Substitutions in a nanobody designed against SdhE

The target was the FAD assembly factor SdhE from Gammaproteobacteria.

Target sequence: MMTASDNRRARLLWQCRRGMRELDLMLLAYVDSRYHELDAAGVQRLEQLLEYPDQVLLEVLMGRQPPADPALAELARAIRAAAGSHDG

Starting nanobody, numbered sequentially along the chain: EVQLVESGGGLVQPGRSLTLSCAASGFVNKYYIMGWYRQAPGKQRELVAAILIDAPTYADSVKGRFTISRDNAKNSIYLQMNSLRPEDTALYYCARRLVPHRPDEFLYWGQGTQVTVSS

Modelled complex:
Amino acid sequence: MMTASDNRRARLLWQCRRGMRELDLMLLAYVDSRYHELDAAGVQRLEQLLEYPDQVLLEVLMGRQPPADPALAELARAIRAAAGSHDG
Amino acid sequence: EVQLVESGGGLVQPGRSLTLSCAASGFVNKYYIMGWYRQAPGKQRELVAAILIDAPTYADSVKGRFTISRDNAKNSIYLQMNSLRPEDTALYYCARRLVPHRPDEFLYWGQGTQVTVSS
């Protein structure tokens, strides 16, 4: 049985598959581990971030081109940090 | 190297059910997309169902009739096919996608299992 929140999470998981291994693994690990900790604004920011074209999104997540929007920049850093923290 | 082995195909009457299984050897984790594709004679290969982590997706033609599931402990995925129709007749392939670019690039395919739905 899936709730509306579960459906939104499932959709976001599939939006994380961009076809670039490094990008996909960072995004998937973040959503898999952090989605249920996000409030509505946080989920909306994640959806906004996923609207970037793949090459721009990669540069943003690698820390090479921070977004002008501070909330998206913070999210990008959190995604990168979560990917690194799983390796220890 | 990943090897994928499908099983469970057969000849069944319309309205009946089958369960397909796919056992993977080699490295597979929950972040890889696993799924089922099918190809009927003279048709393009099409996605039937896929699962990413715990999130399934289905082709419109099978929604409500087919269910994909994953058992990470057994490195396996399954396709429960209910209410089978003659249009479901096809060779069914298990697949693992690492990088979803071209259909025949960076994908690992099994050898296929035949499903025939006929009176």

All structures here were computer models, and the binding outcomes were predicted from them rather than measured.

Round 1 changed valine 99 to glycine in the nanobody's CDR3 loop, and predicted binding stayed about the same. Val99 had rested against the target's Gly19, whereas glycine only grazed Arg17. That small contact apparently contributed little, and the starting design was kept.

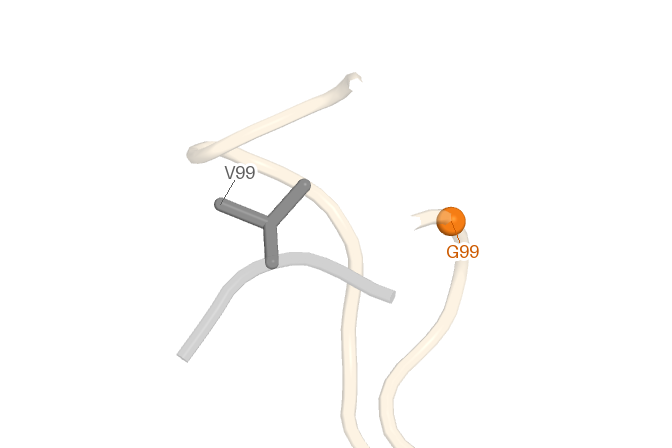
Valine 99 (gray) to glycine (orange), with the old binder laid onto the new pose and no target residue (blue in other close-ups) near enough to draw. The close-ups each come from a single predicted structure, whose polar contacts are dashed; the text follows the consensus of the predictions, so the two can differ.

Round 2 changed proline 100 to glycine, and the variant was predicted to bind more tightly. Pro100 had only brushed the target's Arg17 and Asp24, but Gly100 made a backbone hydrogen bond to Asp24. The neighboring Val99 also shifted from the target's Gly19 to Leu25. Glycine is flexible and has the backbone NH that proline lacks, either of which could have helped the loop fit. The substitution was carried forward.

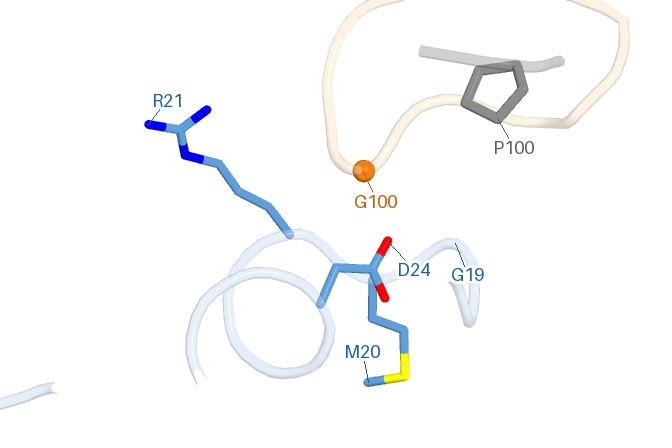
Proline 100 to glycine beside target Gly19, Met20, Arg21 and Asp24, with the old binder laid onto the new pose.

Round 3 combined arginine 97 to serine with leucine 98 to proline, both in CDR3. The result was expected to be a much stronger binder and became the best design so far. Arg97 had held a positive charge near the target's positive Arg17, while Ser97 hydrogen bonded to that residue through both backbone and side chain. Pro98 kept the backbone bond that leucine had made to Arg17.

Elsewhere in the loop, His101 gained a backbone bond to target Arg17, and Val99 and Pro103 settled against target Arg21 and Trp14, respectively. The binder's Leu52 lost contact with Arg17. Relief of charge repulsion and a stiffer loop were both plausible causes, but neither substitution was tested alone.

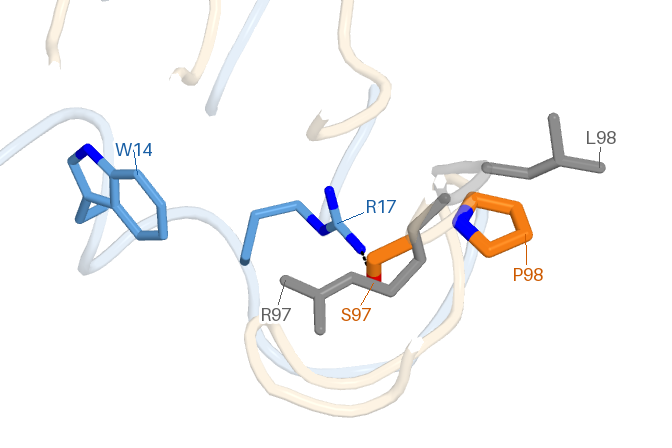
Arginine 97 to serine and leucine 98 to proline, with target Trp14 and Arg17.

Round 4 changed serine 97 to aspartate, giving a design predicted to bind more weakly. Asp97 formed a salt bridge with target Arg17 in place of serine's hydrogen bonds. The binder's Leu52 regained contact with Arg17, but Pro103 lost it, and Ile53 came away from target Leu13. Hydrogen bond geometry seemed to matter more here than an opposite charge, and serine stayed.

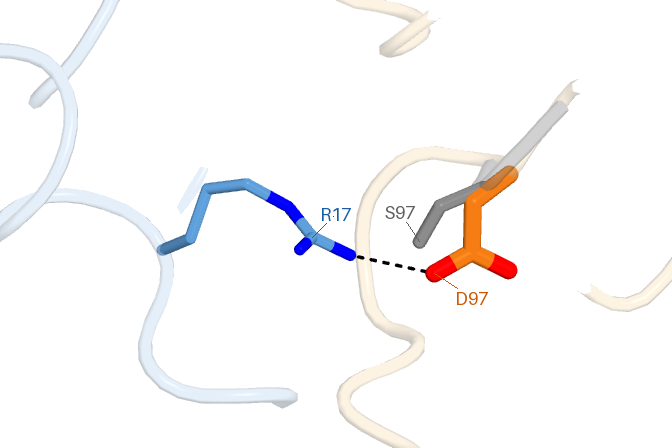
Serine 97 to aspartate, next to target Arg17.

Round 5 changed tyrosine 32 to aspartate in CDR1. This variant was expected to be a stronger binder and became the best design so far. Both side chains made only glancing contact with target Arg17, and the binder's Val99 lost its packing against Arg21, so the contacts did not explain the gain. A negative charge may have suited this arginine-rich surface from a distance.

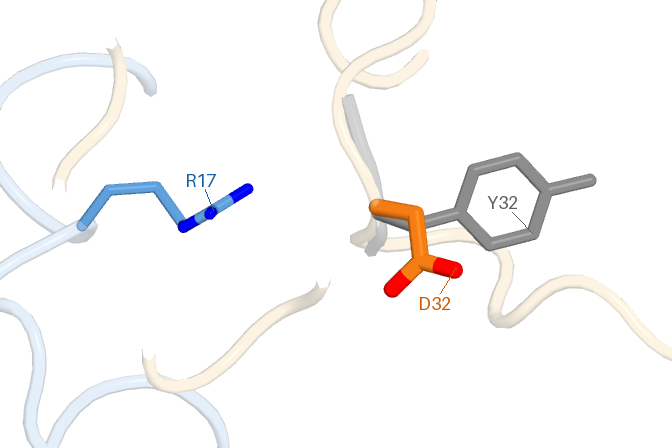
Tyrosine 32 to aspartate on the binder, with target Arg17.

Round 6 paired asparagine 29 to serine in CDR1 with threonine 57 to valine in CDR2. Predicted binding was essentially unchanged, and neither was kept. Ser29 gave up faint contacts with target Arg21 and Leu25, while the binder's Tyr31 picked up Leu25. Val57 lay against target Trp14 as the similarly shaped threonine had, suggesting that the hydroxyl was dispensable.

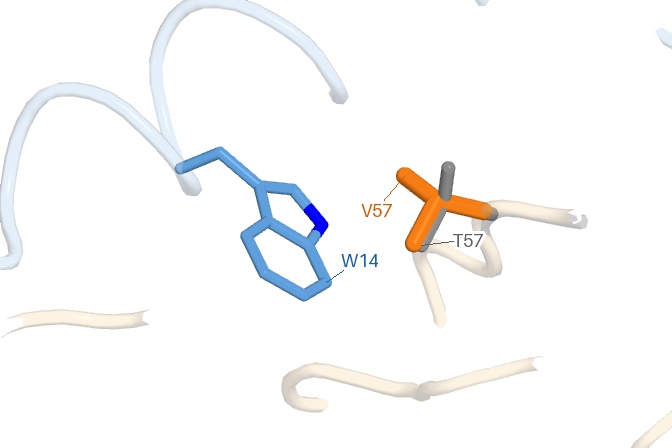
Threonine 57 to valine, beside target Trp14.

Round 7 tried serine 97 to asparagine, which was predicted to bind about as tightly as the best design so far. Asn97 preserved both the backbone and side-chain hydrogen bonds to target Arg17. Serine was retained, but the tie supported a preference for compact, neutral, polar residues here.

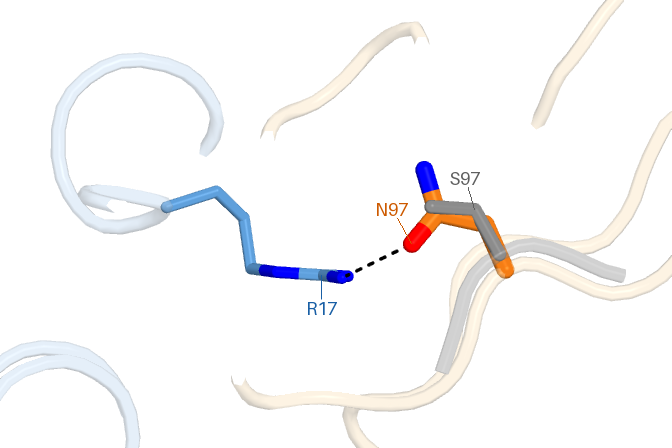
Serine 97 to asparagine, with target Arg17.

Round 8 changed arginine 102 to tyrosine in CDR3, with no real effect on predicted binding. Arg102 had skimmed the target loop of Arg17, Arg18 and Gly19, and the tyrosine ring packed against the latter two. The added contact brought no evident benefit, so arginine stayed.

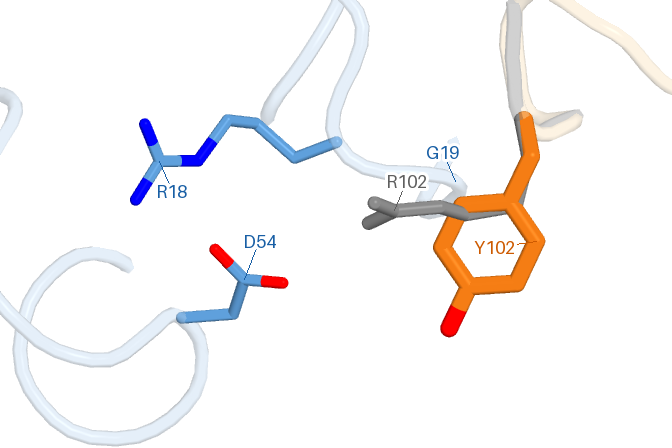
Arginine 102 to tyrosine, with the target's Arg18, Gly19 and Asp54.

Round 9 changed glycine 100 to glutamine, and the product was expected to be a weaker binder. Gln100 leaned on target Arg21 and hydrogen bonded to it, but the backbone bond to Asp24 disappeared, as did the packing of binder Val99 against Asp24. Glutamine also has a backbone NH, so glycine's advantage probably involved its size or flexibility. Gly100 was kept.

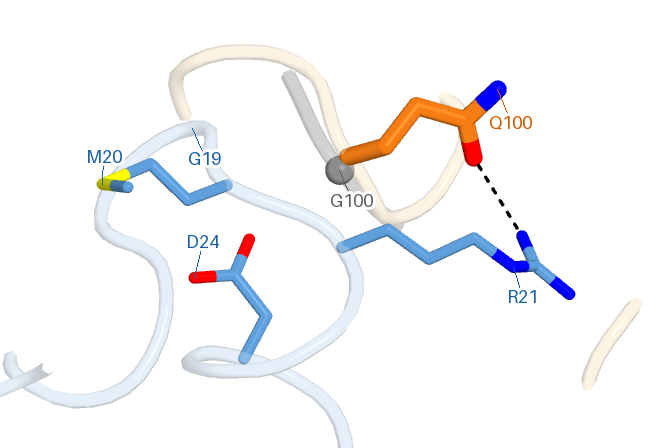
Glycine 100 to glutamine, near target Gly19, Met20, Arg21 and Asp24.

Round 10 tested arginine 102 to histidine, and predicted affinity held level. His102 rested on target Gly19, where arginine had made only light contact with the loop. As with tyrosine, closer packing seemed to add little, and the substitution was set aside.

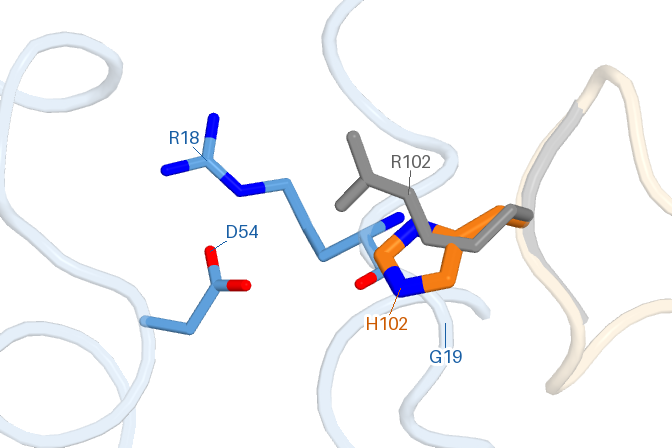
Arginine 102 to histidine, with the target's Arg18, Gly19 and Asp54.

In round 11, histidine 101 to tryptophan gave what was expected to be an equally strong binder. The backbone bond to target Arg17 survived, as suited an interaction that needs no particular side chain. The binder's Gly100 added a bond between its backbone and that of target Met20, without apparent benefit. Histidine remained.

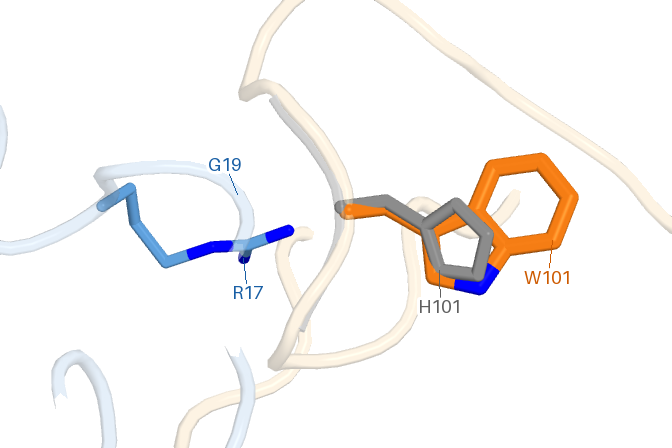
Histidine 101 to tryptophan, beside target Arg17 and Gly19.

Round 12 made the substitution of asparagine 29 to serine on its own. Predicted binding hardly moved, and it was not adopted. The faint contacts with target Arg21 and Leu25 vanished again, and binder Tyr31 slipped off target Ala29. Position 29 of the binder appeared to be peripheral.

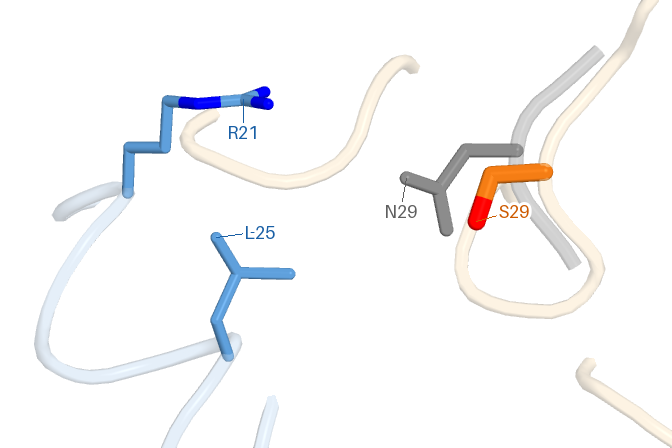
Asparagine 29 to serine, with target Arg21 and Leu25.

Round 13 combined tyrosine 31 to histidine in CDR1 with alanine 55 to leucine in CDR2. The pair was predicted to bind far more weakly and was dropped. His31 kept tyrosine's hydrogen bonds to target Arg17 and Asp32 and its contact with Leu28, but no longer packed against Ala29 or Asp32. Leu55 reached target Leu13 as well as Ala10, yet lost the backbone bond to Trp14.

The binder's Ala50 and Leu52 also parted from target Trp14 and Leu28, respectively, and its Asp54 lost a salt bridge to Arg9. A smaller ring at 31, extra bulk at 55, or both could have loosened the fit against the target's helices.

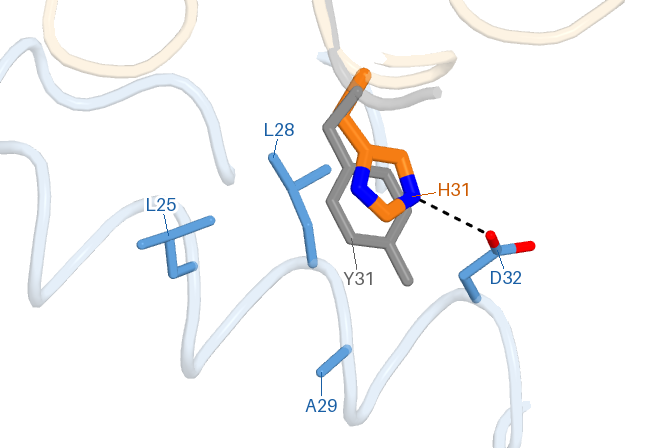
Tyrosine 31 to histidine, with target Leu25, Leu28, Ala29 and Asp32.

Round 14 changed lysine 30 to asparagine in CDR1 and arginine 102 to asparagine, leaving predicted binding about where it was. Asn30 gave up lysine's salt bridge to target Asp32, while Asn102 brushed the same target loop as arginine. The bridge seemed expendable, although the two substitutions could have offset each other. Neither was carried forward.

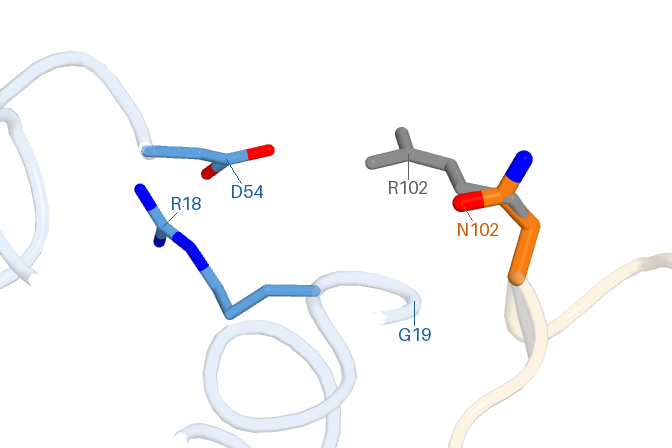
Arginine 102 to asparagine, with the target's Arg18, Gly19 and Asp54.

Round 15 changed isoleucine 33 to tyrosine in CDR1, and the variant was predicted to bind more weakly. Ile33 had packed against both Trp14 and Arg17 of the target, but tyrosine held only Trp14. Although binder Tyr31 gained target Leu25, the binder's Ala50 and Leu52 lost Trp14, and Leu52 also lost Leu28. The ring probably crowded its neighbors off the target. Isoleucine stayed.

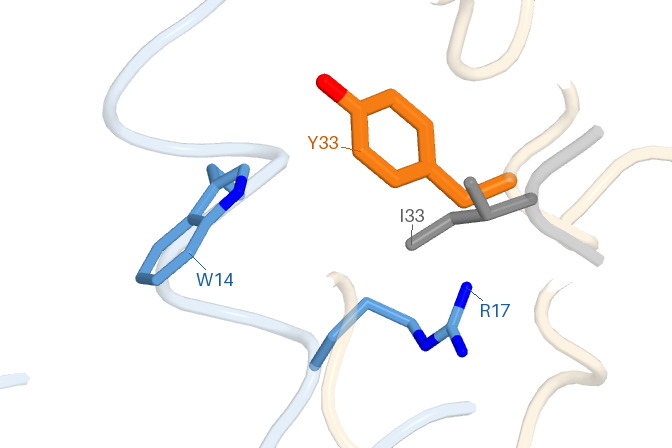
Isoleucine 33 to tyrosine, beside target Trp14 and Arg17.

Round 16 tried isoleucine 33 to phenylalanine, which was expected to be a much weaker binder and was not kept. Phe33 likewise held target Trp14 without Arg17, and binder Tyr31 again gained Leu25. This time Trp14 lost its backbone bond with binder Ala55 and its packing with Pro103, while Leu52 again left target Leu28. The two aromatic variants together pointed to ring bulk as the problem, rather than tyrosine's hydroxyl.

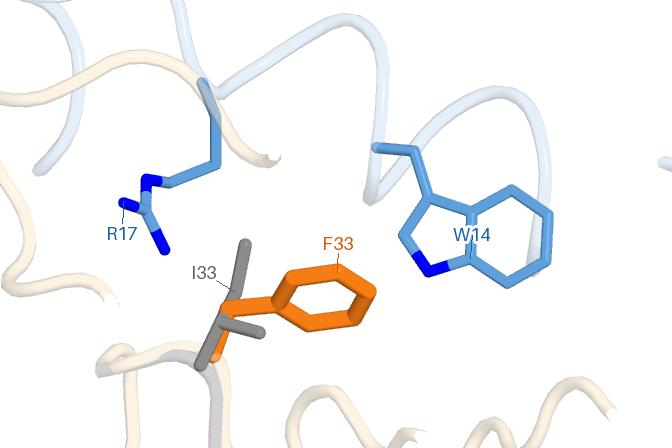
Isoleucine 33 to phenylalanine, beside target Trp14 and Arg17.

Round 17 paired alanine 55 to valine with arginine 102 to glycine. Predicted binding was comparable, so the best design so far stood. Val55 kept the contact with target Ala10 and the backbone bond to Trp14, and it packed against Trp14 while binder Ala50 lost that contact. Gly102 only grazed the target loop. A modest increase in size at 55 appeared tolerable.

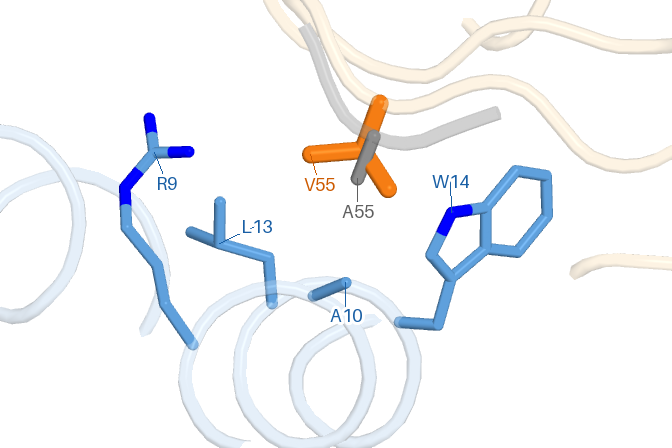
Alanine 55 to valine, with target Arg9, Ala10, Leu13 and Trp14.

The best design overall came from round 5. It carried tyrosine 32 to aspartate, arginine 97 to serine, leucine 98 to proline and proline 100 to glycine. Its interface was modeled with confidence, and it was predicted to bind far more tightly than the start.

Final sequence: EVQLVESGGGLVQPGRSLTLSCAASGFVNKYDIMGWYRQAPGKQRELVAAILIDAPTYADSVKGRFTISRDNAKNSIYLQMNSLRPEDTALYYCARSPVGHRPDEFLYWGQGTQVTVSS

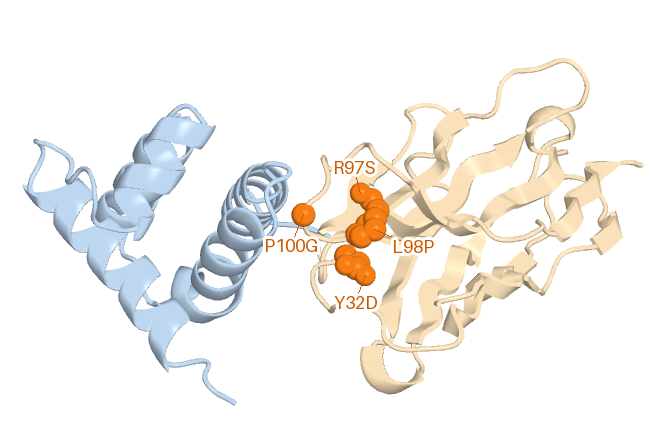
The whole final complex, with the target pale blue, the binder pale orange and the side chains that differ from the start as orange spheres.

Taken together, the predictions favored a binder that surrounded the target's Arg17 with hydrogen bonds and its Trp14 with compact side chains. Arg17 was held by the backbones of binder Tyr31, Ser97, Pro98 and His101, with a neutral serine or asparagine side chain preferred at 97. Proline at 98 accompanied the largest gain, and glycine at 100 let the backbone reach target Asp24. Trp14 was met by binder Ile33, Ala50, Leu52, Ala55, Thr57 and Pro103. Along the target's helices, the binder's Tyr31, Leu52 and Ile53 supplied aromatic and aliphatic packing, and its Asp54 paired with Arg9. Aspartate was preferred to tyrosine at binder position 32, perhaps for its charge.

The predictions disfavored arginine or aspartate at binder position 97, proline or glutamine at 100, aromatic rings at 33, and histidine at 31 combined with leucine at 55. Positions 29, 30, 57, 99, 101 and 102 tolerated the substitutions tried. On this surface, the models favored preserving backbone hydrogen bonds and a snug fit over adding bulk or salt bridges.